# Design review: an antibody Fv against a Polaromonas ferredoxin subunit

The target is the ferredoxin subunit of a non-heme iron oxygenase from Polaromonas.

Target sequence: MNNDWIKAAEVSEVESDGTFGVELGGQEICLYKLDDGIYATDGKCTHGDAYLAQGFIVEGSLIECPLHEGTFDIKTGAPTGAPCSVALKCHKVKVTDGVIYIHLDR

Starting Fv, with VH and VL each numbered sequentially: VH: QVQLQESGPGLVKPSETLSLTCAVSGHSSDDDEEWGWIRQPPGRGLEWIGSISETGYTTTNPSLKSRATISVDTSKNQFSLKLNSVTAADTAVYYCARHDVFGDSLDYWGQGTLVTVSS VL: DIQLTQSPSFLSASVGDRVTIICRASQGILDELAWYQQKPGKAPKLLIYAADNLESGVPSRFSGSGSGTEFTLTISSLQPEDFATYYCQQDFLDSLTFGQGTKVEIK

All structures and binding effects described here are computed, not measured.

## Trial 1: VL aspartate 94 to glutamate

VL Asp94, in CDR-L3, has no steady contact with the target. With glutamate in its place, the binder is predicted to bind more strongly than the starting design. The new side chain rests against target Val95, so the extra methylene probably supplies reach while keeping the charge. This variant becomes the reference.

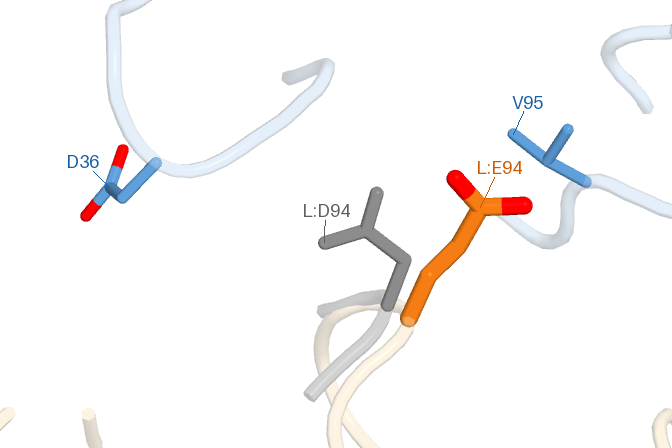
VL aspartate 94 to glutamate, with the old side chain in gray, the new one in orange, and target Asp36 and Val95 in blue. Only one of the repeated predictions is pictured each time, with dashes for its possible hydrogen bonds; only those that persist from model to model count as bonds in the text.

## Trial 2: VL glutamine 27 to tyrosine

VL Gln27, in CDR-L1, hydrogen bonds to target Tyr39. For predicted binding, tyrosine here is highly detrimental. It bonds to target Asp36 instead, and VL Asp31 stops packing against target Lys92. The new bond apparently cannot make up for these losses, and glutamine stays.

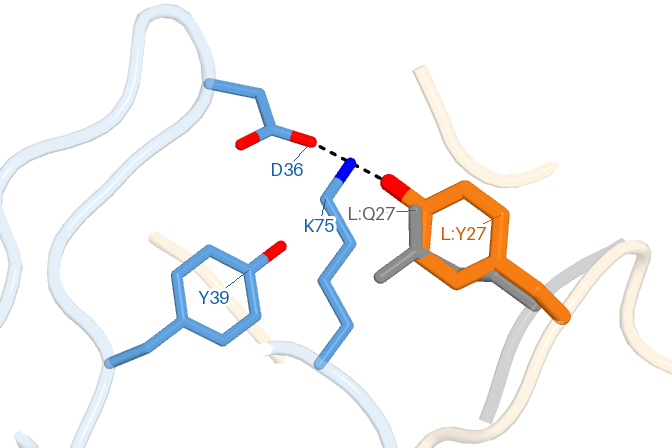
VL glutamine 27 to tyrosine, with target Asp36, Tyr39 and Lys75.

## Trial 3: VH serine 53 to lysine

VH Ser53, in CDR-H2, hydrogen bonds to target Asp97. If it becomes lysine, the binder is expected to bind far worse than the reference. No reliable bound structure emerges, so contacts cannot explain the result. Although lysine complements aspartate in charge, it may be too long for a site that suits a small hydroxyl group. Serine is kept.

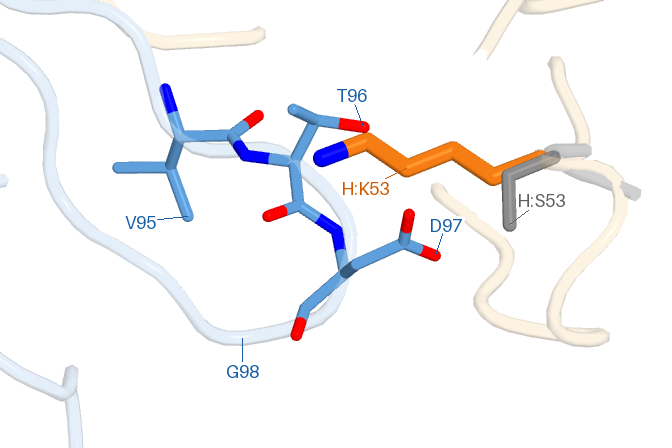
VH serine 53 to lysine, laid onto the reference pose, with target Val95, Thr96, Asp97 and Gly98.

## Trial 4: VH valine 101 to aspartate

VH Val101, in CDR-H3, lies against target Lys94. Where aspartate replaces it, predicted affinity drops sharply, and the change is discarded. The variant cannot be placed on the target with confidence. One possible reason is that VH Asp104, VL Glu32 and VL Asp91 already pair with this lysine, so another acid would crowd like charges while removing nonpolar contact.

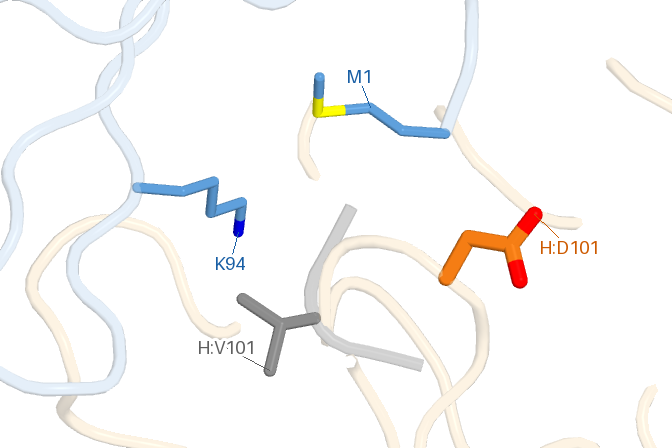
VH valine 101 to aspartate, laid onto the reference pose, with target Met1 and Lys94.

## Trial 5: VL glutamate 32 to tyrosine

VL Glu32, in CDR-L1, packs against target Lys92 and forms a salt bridge with target Lys94. Bearing tyrosine here, the binder is predicted to bind much less strongly. The ring still meets Lys92, but the salt bridge disappears, as do the VL Gln27 bond to target Tyr39 and the VL Asp31 packing against Lys92. Losing the charge pair is a likely cause, perhaps compounded by a disturbed loop. Glutamate remains.

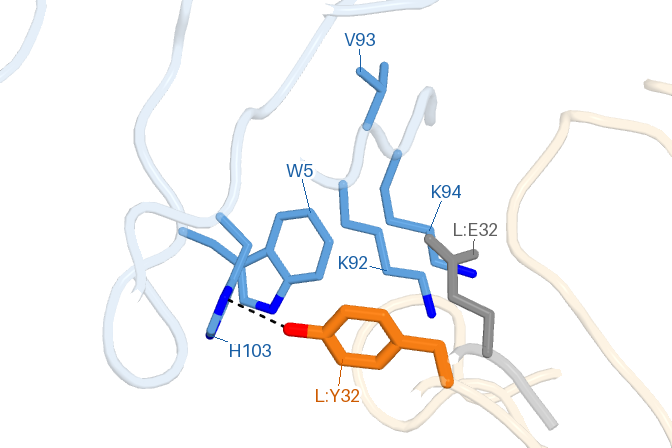
VL glutamate 32 to tyrosine, with target Trp5, Lys92, Val93, Lys94 and His103.

## Trial 6: VH tyrosine 57 to glycine

VH Tyr57, in CDR-H2, covers the target stretch from Val95 to Gly98. For the glycine variant, computed affinity falls far below the reference. Glycine only grazes target Asp97, and VH Phe102 loses contact with target Thr96. The ring seems to provide a broad surface that bare backbone cannot replace, and it is retained.

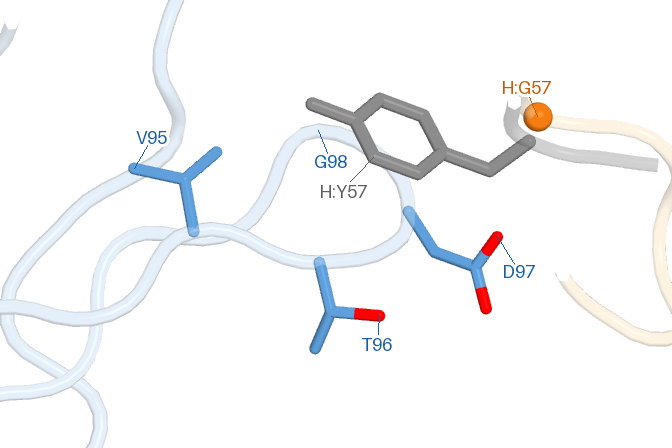
VH tyrosine 57 to glycine, with target Val95, Thr96, Asp97 and Gly98.

## Trial 7: VH aspartate 32 to isoleucine

In the reference, VH Asp32 of CDR-H1 makes no persistent target contact. With isoleucine here, the binder is predicted to bind about as strongly as before. Isoleucine reaches target Met1 and Tyr101, while VH Phe102 loses its contact with target Thr96. The gain and loss may offset each other, and the change is not carried forward.

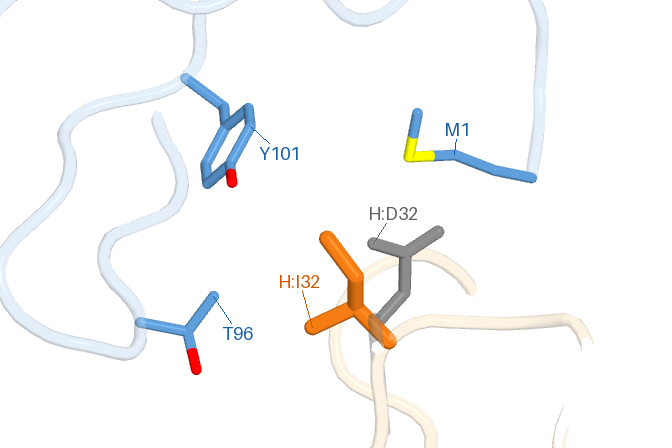
VH aspartate 32 to isoleucine, with target Met1, Thr96 and Tyr101.

## Trial 8: VL leucine 93 to threonine

VL Leu93, in CDR-L3, sits against target Asp36, Gly37 and Tyr39. For modelled binding, the change to threonine is detrimental. Only a glancing contact with Asp36 survives, which suggests that the shorter, more polar side chain cannot fill the space. The reference keeps leucine.

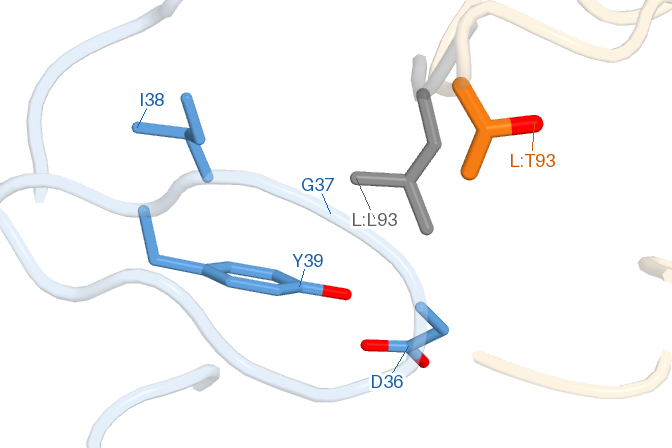
VL leucine 93 to threonine, with target Asp36, Gly37, Ile38 and Tyr39.

## Trial 9: VL leucine 93 to tyrosine

This trial puts a ring where VL Leu93 meets target Asp36, Gly37 and Tyr39. If tyrosine takes the position, the binder is expected to bind worse. It touches target Ile38 in place of the original partners, and VL Gln27 loses its bond to target Tyr39. Together with the threonine result, this suggests a site matched to the size and shape of leucine, which stays.

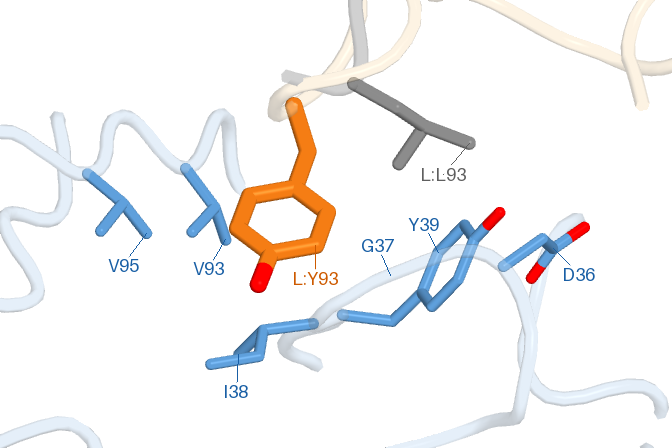
VL leucine 93 to tyrosine, with target Asp36 through Tyr39, Val93 and Val95.

## Trial 10: VL phenylalanine 92 to tyrosine

VL Phe92, in CDR-L3, packs against target Tyr39. Where it becomes tyrosine, predicted affinity falls steeply. The ring keeps its partner, VH Phe102 gains contact with target Asn2, and VL Asp31 no longer packs against target Lys92. These small differences do not explain so large a loss, though the hydroxyl may be costly to accommodate. Phenylalanine is kept.

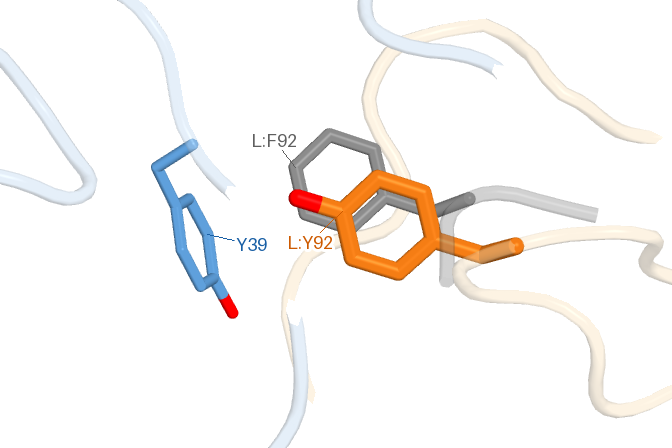
VL phenylalanine 92 to tyrosine, with target Tyr39.

## Trial 11: VH tyrosine 57 to leucine

The ring of VH Tyr57 spans target Val95, Thr96, Asp97 and Gly98. Bearing leucine instead, the binder is predicted to bind much less strongly. Leucine contacts only Asp97, and the binder shifts on the target. As with glycine, coverage of this stretch shrinks, so hydrophobic character alone seems no substitute for the flat ring. The reference is unchanged.

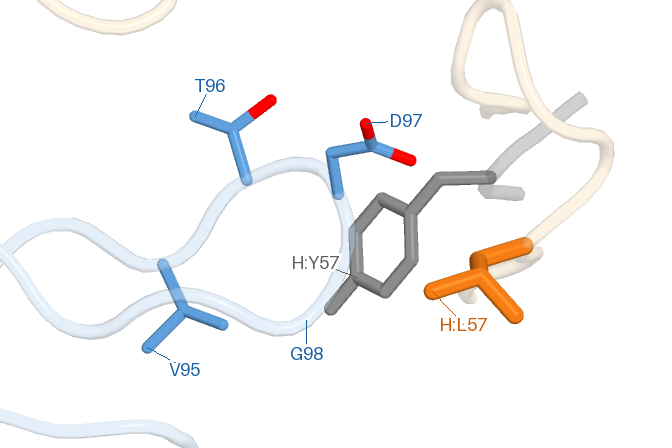
VH tyrosine 57 to leucine, with target Val95, Thr96, Asp97 and Gly98.

## Trial 12: VH phenylalanine 102 to tyrosine

VH Phe102, in CDR-H3, nestles among target Trp5, Lys94, Thr96 and Tyr101. For the tyrosine variant, computed affinity falls far below the reference, and the change is dropped. There is no dependable pose to inspect, but this partly aromatic site may lack the room or the bonding partner that a hydroxyl needs.

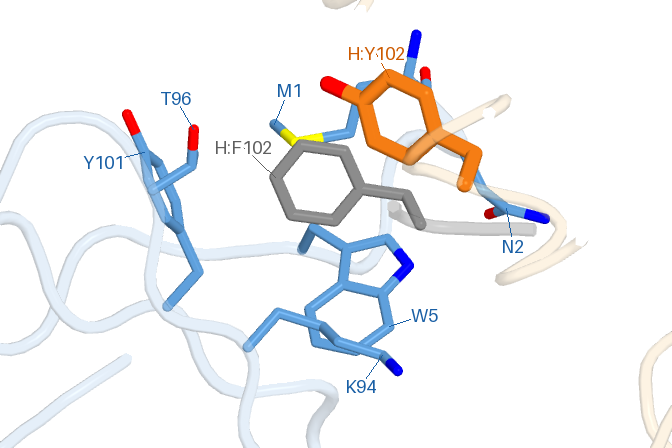
VH phenylalanine 102 to tyrosine, laid onto the reference pose, with target residues including Trp5, Lys94, Thr96 and Tyr101.

## Trial 13: VH aspartate 104 to proline

VH Asp104, in CDR-H3, forms salt bridges with target Lys92 and Lys94. With proline in its place, the binder is predicted to bind more strongly than the reference. Proline gives up those bridges and packs against Lys94. Both lysines still have acidic VL partners, so the aspartate may be dispensable, and proline may also steady the loop. This variant, which retains VL Glu94, becomes the reference.

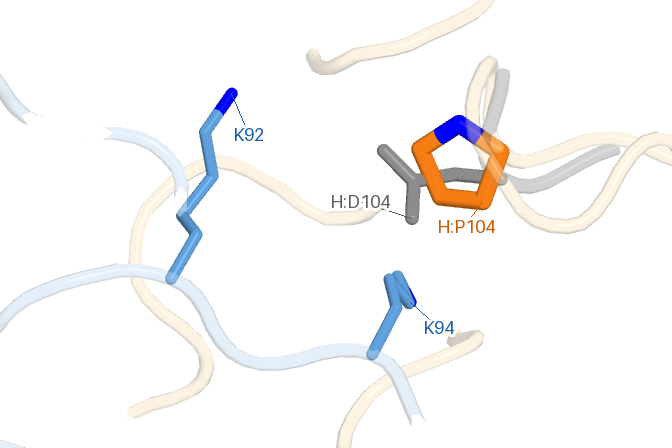
VH aspartate 104 to proline, with target Lys92 and Lys94.

## Trial 14: VH phenylalanine 102 to arginine

In the new reference, VH Phe102 still contacts target Trp5, Lys94, Thr96 and Tyr101. For predicted binding, arginine here is highly detrimental. The bound arrangement is too uncertain to yield contacts. As with tyrosine, the site may resist a longer, more polar group, and a positive charge beside Lys94 could add repulsion. Phenylalanine stays.

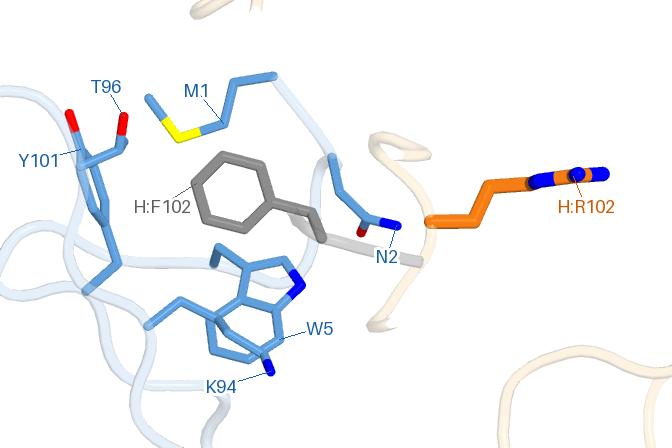
VH phenylalanine 102 to arginine, laid onto the reference pose, with target residues including Trp5, Lys94, Thr96 and Tyr101.

## Trial 15: VL leucine 30 to phenylalanine

VL Leu30, in CDR-L1, rests against target Lys92. If it becomes phenylalanine, the binder is expected to bind better. The ring keeps that contact and extends to target Cys90 and His91. Packing is lost between VH Thr55 and target Asp97 and between VL Asp31 and target Lys92, although their polar interactions persist. The wider coverage probably outweighs these losses, and the change is carried forward.

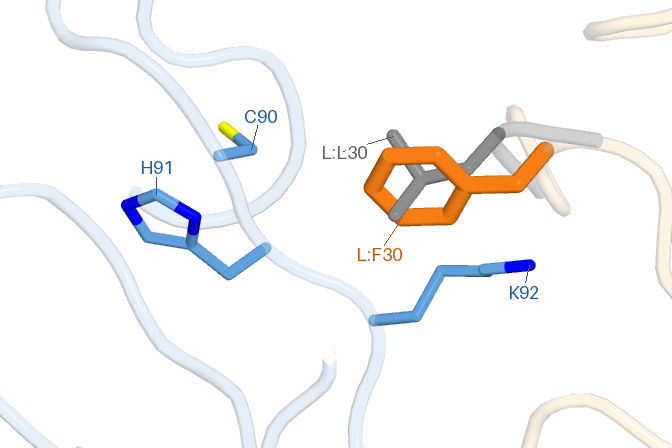
VL leucine 30 to phenylalanine, with target Cys90, His91 and Lys92.

## The resulting design

The best design combines VL aspartate 94 to glutamate, VH aspartate 104 to proline and VL leucine 30 to phenylalanine. It is predicted to bind far better than the starting Fv, and its interface is modelled with confidence.

Final Fv: VH: QVQLQESGPGLVKPSETLSLTCAVSGHSSDDDEEWGWIRQPPGRGLEWIGSISETGYTTTNPSLKSRATISVDTSKNQFSLKLNSVTAADTAVYYCARHDVFGPSLDYWGQGTLVTVSS VL: DIQLTQSPSFLSASVGDRVTIICRASQGIFDELAWYQQKPGKAPKLLIYAADNLESGVPSRFSGSGSGTEFTLTISSLQPEDFATYYCQQDFLESLTFGQGTKVEIK

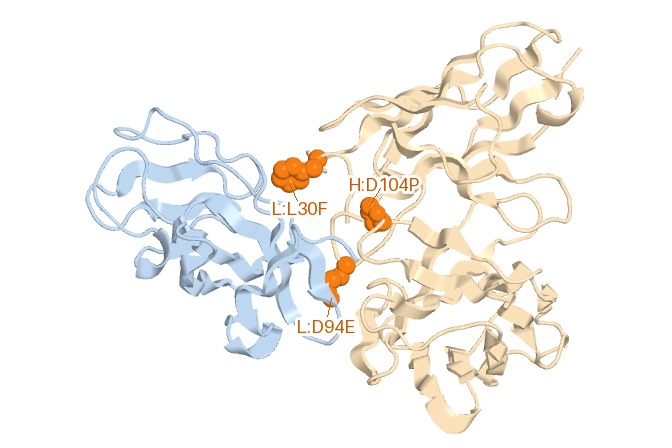
The whole final complex, with the target in pale blue, the binder in pale orange and the side chains that differ from the start as orange spheres.

## What this target wants from a binder

The predictions favor a mix of acidic and nonpolar side chains around target Lys92 and Lys94. VL Asp31 pairs with Lys92, and VL Glu32 and Asp91 pair with Lys94, while VL Phe30, VH Val101 and VH Pro104 supply packing. More negative charge is not automatically helpful, since aspartate is the less favored choice at both VH 101 and VH 104.

Aromatic rings appear to carry much of the remaining interface. The models favor tyrosine at VH 57 across target Val95 to Gly98, phenylalanine at VH 102 beside target Trp5 and Tyr101, and phenylalanine at VL 92 against target Tyr39. Near Tyr39 they also prefer a hydrogen-bonding glutamine at VL 27 and a medium-sized leucine at VL 93. Glutamate at VL 94 has the length to reach target Val95, and a small serine at VH 53 suits target Asp97. VH Glu34 and Thr55 bond to target Thr96 and Asp97 respectively, but their importance is untested.

The predictions argue against removing the ring at VH 57, adding a hydroxyl to VH Phe102 or VL Phe92, putting long cationic side chains at VH 53 or VH 102, and trading VL Gln27 or Glu32 for tyrosine. They favor added packing that leaves the target's lysines paired and its aromatic contacts in place.